# An antibody Fv against a YbgC/FadM family acyl-CoA thioesterase

The target, a YbgC/FadM family acyl-CoA thioesterase: MSQKENFSYSIRVRYSEIDGQKIVFNAHYSTYIDIATTEYFRHVLGDRLQQLADDHSFDPVLRKITLEFIKPAKLDDVLDVFCRVTKLGKSSFELNHEIMRNDELLLKAEVVQVNYNMKSGRAQVIPRKIKDALSHFEKLDLSSF

The starting Fv, numbered sequentially along each chain: VH: QVQLQESGPGLVKPSETLSLTCTVSGFSISSNDWHWVRQAPGKGLEWLGVIDVGGFTDYNTPFTSRLTISVDTSKNQFSLKLSSVTAADTAVYYCAREGDHPFDHWGQGTLVTVSS VL: EIVLTQSPDFQSVTPKEKVTITCRASQSVGNYLHWYQQKPDQSPKLLIKHVSESASGIPSRFSGSGSGTDFTLTINSLEAEDAATYYCQQTYELPDTFGQGTKLEIK

Every structure and binding outcome here is computed, not measured.

## Heavy-chain loops and CDR-L3

The first mutant combines heavy D52L with light P95T, which, per the model, probably lowers affinity sharply. In the starting design, heavy D52 in CDR-H2 hydrogen-bonds to target S92, and light P95 in CDR-L3 rests against target R122. The mutant cannot be placed reliably on the target, so its contacts are unknown and neither mutation can be singled out. The starting design remains the template, the best design so far, on which the next mutant is built.

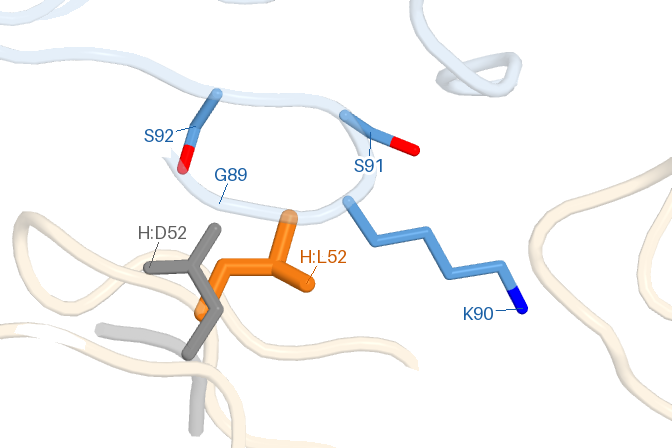
Heavy D52L near target G89, K90, S91 and S92, with the old side chain gray, the new one orange and target residues blue. Throughout, dashed lines are the polar contacts of just the one model drawn; the description keeps to bonds found in a majority of the models.

With heavy G99N and light T91Q introduced, predicted affinity falls. In CDR-H3, the asparagine hydrogen-bonds to the backbone of target S144, a residue the glycine only grazes. In CDR-L3, the backbone hydrogen bond from light T91 to target K90 gives way to marginal contact. Heavy H101 gains packing on target V125, while light E93 loses it on target Q124. The new contacts apparently do not repay the cost.

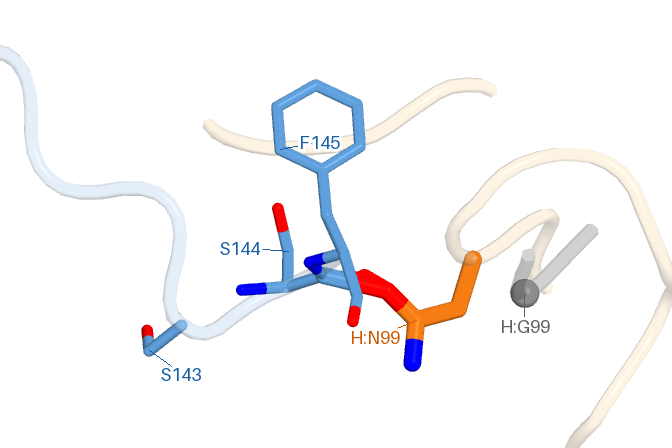
Heavy G99N beside target S143, S144 and F145.

The computed effect of heavy N32M and G54R on binding, judged against the template, is a reduction. Heavy position 32 in CDR-H1 stays peripheral. Heavy R54 in CDR-H2 reaches much farther than glycine, lying against target K87, F93, E94 and V112 and forming a salt bridge with that glutamate. It also brings positive charge close to target K87, and repulsion may outweigh the gain.

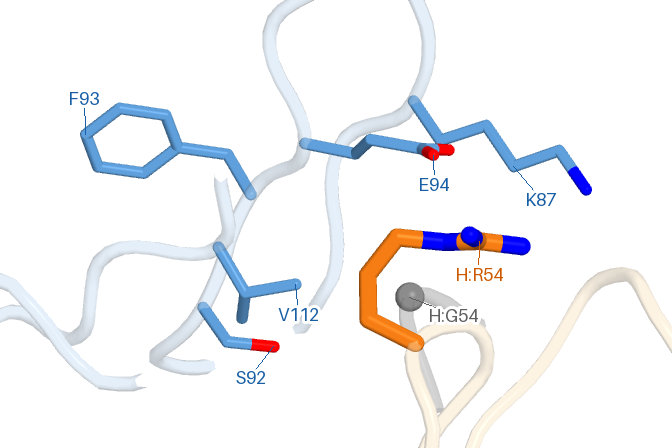
Heavy G54R among target K87, S92, F93, E94 and V112.

When heavy F56Y and light T91Y are applied, binding is expected to weaken greatly. In the template, heavy F56 in CDR-H2 sits against target R63, S92, V114 and A123, and the backbone of light T91 bonds to target K90. Both mutations add bulk, so crowding is possible, but the model offers no dependable arrangement of the complex in which to check this.

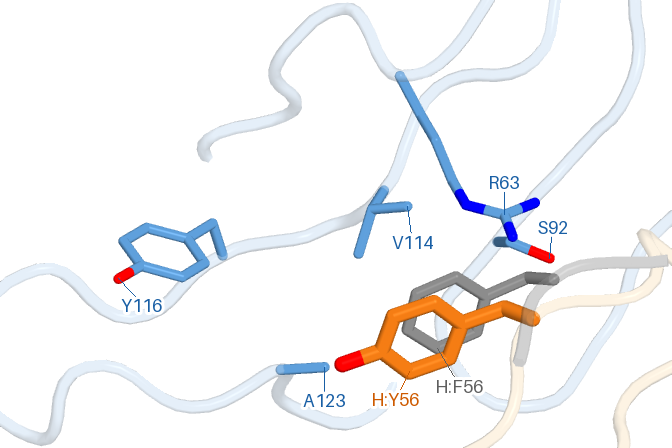
Heavy F56Y with target R63, S92, V114, Y116 and A123.

## CDR-L1 and the heavy-chain contacts

The modelled interface after light Y32E is plausibly more stable. The CDR-L1 tyrosine lies on target V125, whereas the glutamate just reaches R128 in a target helix. Heavy F27, S30 and D33 gain contacts with target F145, K87 and G89, respectively, while heavy T61, heavy D100 and light T91 lose theirs with target R122, F145 and K90. An acid near arginine may help, though the benefit could also come from this wider readjustment. This mutant becomes the template.

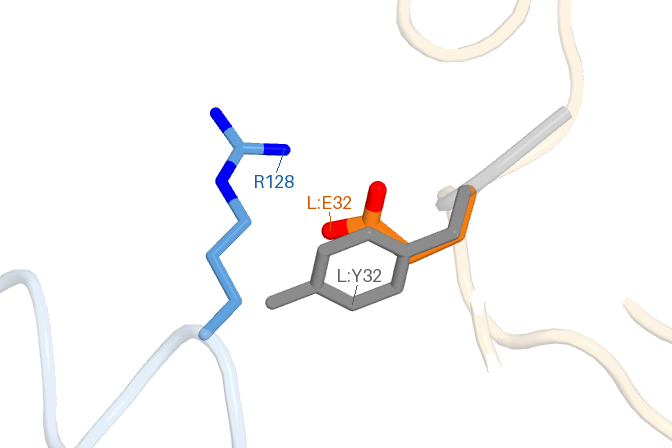
Light Y32E near target R128, with the old binder laid onto the new pose.

Per the model, heavy V53Q with heavy D100M probably lowers affinity. Heavy V53 lies along target K87, L88 and G89; glutamine adds a hydrogen bond to the leucine's backbone but leaves the glycine. In CDR-H3, methionine keeps the aspartate's contact with target L142 and extends to target D132. Despite further packing gains nearby, heavy S30 loses its bond to target K87 and heavy E98 its packing on target K90, which may account for the decline.

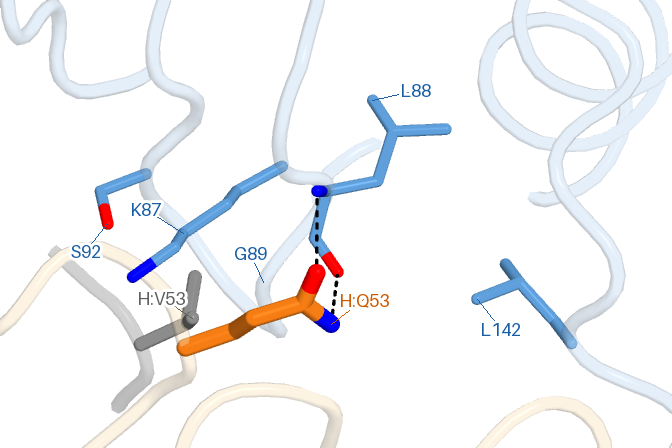
Heavy V53Q with target K87, L88, G89, S92 and L142.

With heavy F27I and D58P introduced, predicted affinity holds about steady. Heavy position 27 in CDR-H1 trades target F145 for S144. Proline in CDR-H2 removes the salt bridge from heavy D58 to target R122 and makes no lasting contact of its own. That bridge therefore seems dispensable here, unless other changes, such as light L94 meeting target Q124, compensate. The template is kept.

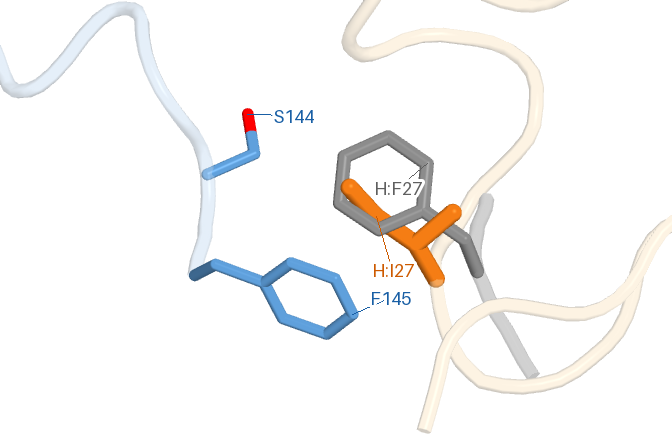
Heavy F27I beside target S144 and F145.

The computed effect of heavy S31N and light N31D on binding is an improvement. Heavy S31 has no stable contact in the template, and asparagine only brushes target K87. Light position 31 turns a hydrogen bond with target R128 into a salt bridge, placing another acid beside light E32. Charge pairing is the likelier explanation, although this mutant does not separate the mutations. Both pass into the new template.

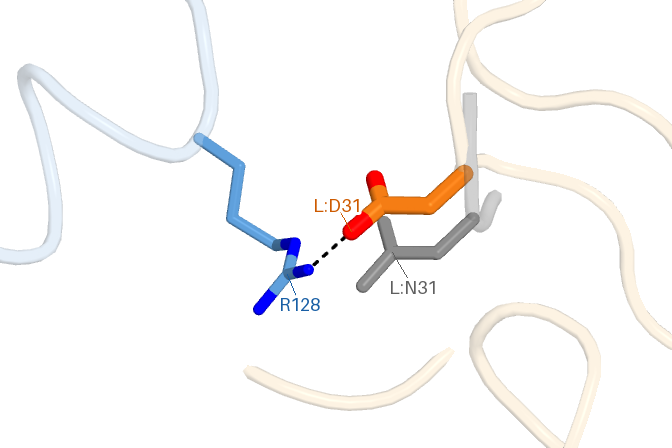
Light N31D beside target R128.

## CDR-H3, target K90 and the target's C-terminus

When heavy N31S and E98D are applied, binding is expected to weaken greatly. Serine gives up only the faint touch on target K87. Heavy E98 both packs against target K90 and pairs with its charge; aspartate, one methylene shorter, keeps the salt bridge without the packing. Light E32 also loses the packing it has on target R128 in this template. Shorter reach at heavy position 98 may matter, but these modest contact changes hardly explain so large a drop.

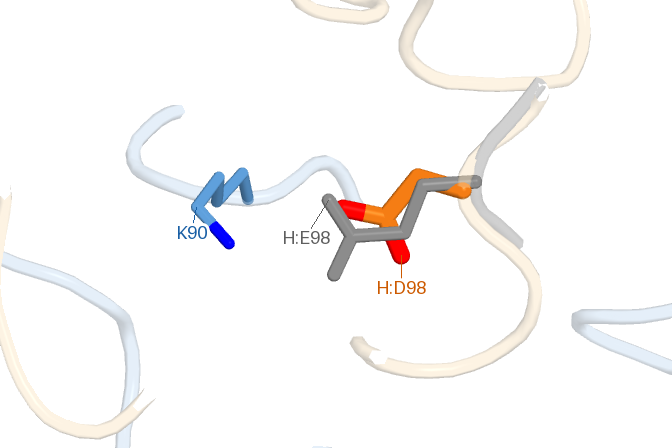
Heavy E98D beside target K90.

The modelled interface after heavy G99M alone is plausibly far less stable. The glycine has no persistent target contact, and methionine adds packing against target S143, so the contacts do not explain the loss. Glycine tolerates tight spaces and backbone angles that other residues resist, and CDR-H3 may depend on that freedom.

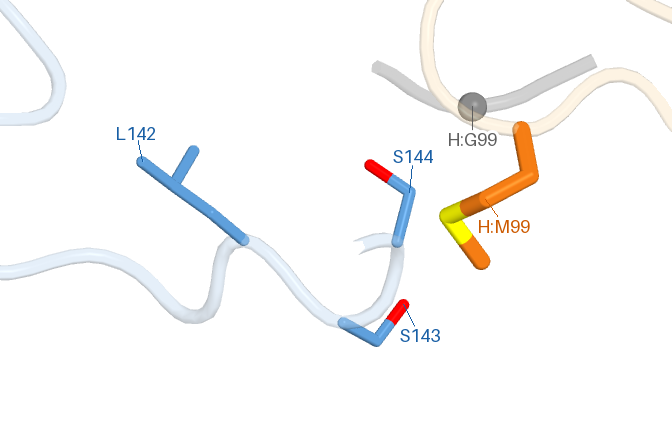
Heavy G99M near target L142, S143 and S144.

Per the model, heavy G99S probably lowers affinity, though less severely than methionine. Like asparagine earlier, serine gains a hydrogen bond to the backbone of target S144 without a net benefit. That even a small polar side chain is unfavorable supports the inference that this position is best without one.

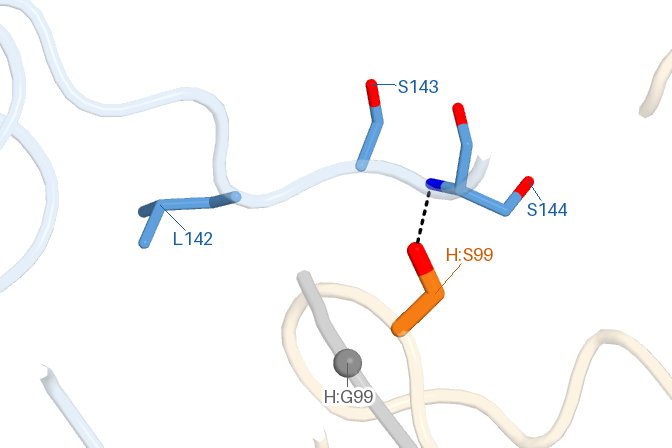
Heavy G99S near target L142, S143 and S144.

## CDR-H2 and the target's strands

With heavy D52I and light E32G introduced, predicted affinity falls. In the template, heavy D52 touches target K90 and hydrogen-bonds with target S91 and S92. Isoleucine keeps only packing on target S92, while the backbones of heavy V53 and G54 form new bonds to target S92 and E94. Glycine in the light chain removes both packing and a salt bridge with target R128. Either mutation could be responsible.

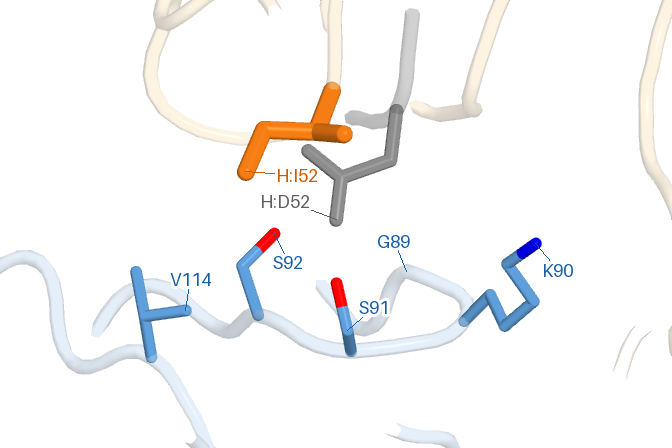
Heavy D52I with target G89, K90, S91, S92 and V114.

The computed effect of heavy D52L and F56V, judged against the template, is an improvement in binding. Leucine exchanges the aspartate's hydrogen bonds for packing alone on target S92. Valine meets target R63 and V114, whereas the phenylalanine lies on target S91 and A123. The binder shifts, heavy D33 leaves target G89 and K90, and the backbones of heavy V53 and G54 bond to target S92 and E94. This mutant becomes the template.

Heavy D52L also appears in the poorly faring first mutant, with a different partner and template, so its value seems to depend on context. The smaller valine may let the loop settle against the target's strands, but neither mutation is tested alone.

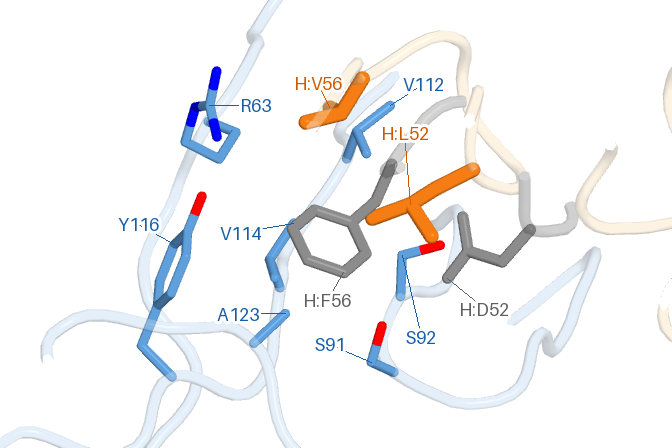
Heavy D52L and F56V with target R63, S91, S92, V112, V114, Y116 and A123.

## Around target R122, K90 and K87

When heavy D58W and G99F are applied, binding is expected to weaken greatly. Tryptophan replaces the salt bridge to target R122 with packing on target R122 and A123, while phenylalanine, like the glycine before it, finds no stable partner. Heavy S30 and Y59 lose hydrogen bonds, and heavy E98 loses its salt bridge to target K90. The earlier single mutants cast suspicion on heavy G99F, though the tryptophan may contribute.

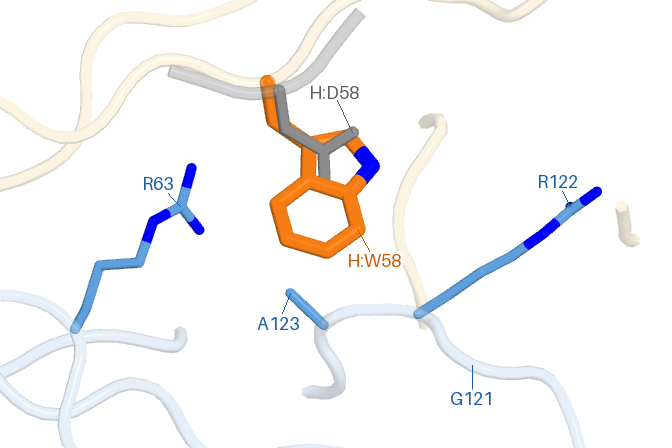
Heavy D58W with target R63, G121, R122 and A123.

The modelled interface after heavy H101D and light P95Y is plausibly less stable. Heavy H101 in CDR-H3 lies against target K90 and hydrogen-bonds to target K131; aspartate holds neither, despite its complementary charge. The tyrosine presses on target R122, which proline only skims. Heavy D58 switches its salt bridge from target R122 to R63, and heavy Y59 loses its bond to target R122. Disruption at either site could explain the result.

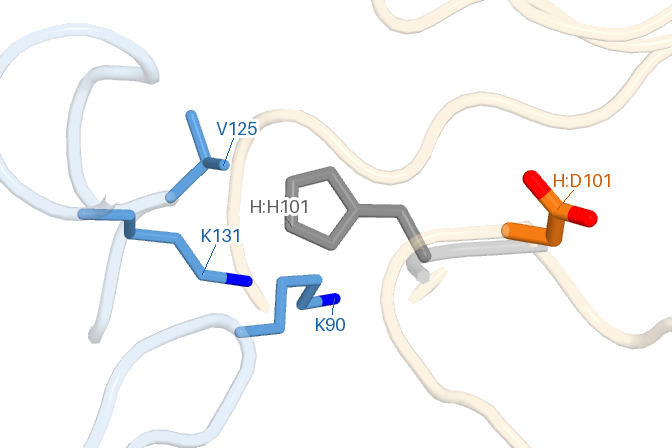
Heavy H101D with target K90, V125 and K131.

Per the model, heavy N31S alone probably leaves affinity about unchanged, and the template is kept. The slight contact with target K87 disappears, as does the salt bridge from heavy E98 to target K90, at no evident cost. If heavy position 31 is equally indifferent in earlier templates, light N31D probably accounts for the earlier gain and heavy E98D for the large loss.

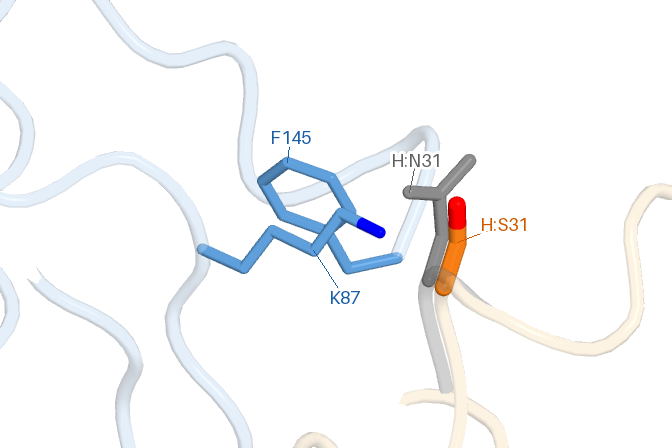
Heavy N31S near target K87 and F145.

## The whole interface

The best design carries heavy S31N, D52L and F56V with light N31D and Y32E. It is predicted to bind far better than the starting Fv, and its interface is modelled with confidence.

Its sequence: VH: QVQLQESGPGLVKPSETLSLTCTVSGFSISNNDWHWVRQAPGKGLEWLGVILVGGVTDYNTPFTSRLTISVDTSKNQFSLKLSSVTAADTAVYYCAREGDHPFDHWGQGTLVTVSS VL: EIVLTQSPDFQSVTPKEKVTITCRASQSVGDELHWYQQKPDQSPKLLIKHVSESASGIPSRFSGSGSGTDFTLTINSLEAEDAATYYCQQTYELPDTFGQGTKLEIK

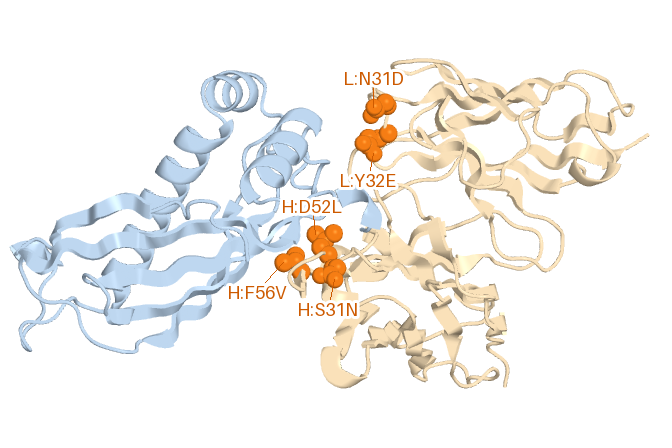
The final complex, with the target pale blue, the binder pale orange and side chains that differ from the start as orange spheres.

The predictions favor well-placed acids facing this target's basic residues. Light D31 and E32 suit the region around target R128, while heavy E98 and light D96 pair with target K90, with heavy H101 packed alongside. Glutamate's length at heavy position 98 may count for more than its salt bridge, and the bridge from heavy D58 to target R122 appears negotiable.

Against the target's strands, they favor aliphatic side chains at heavy L52, V53 and V56, with the CDR-H2 backbone supplying hydrogen bonds. Light Y92 and L94 bond backbone to backbone with target V125 and A123, and light E93 bonds to target N117 and S120, though no mutant tests these side chains.

The predictions argue most clearly against replacing heavy G99, even to gain a contact. More tentatively, since the evidence comes from paired mutations, they disfavor aspartate at heavy 98 or 101, arginine at heavy 54 beside target K87, and larger residues at light 91.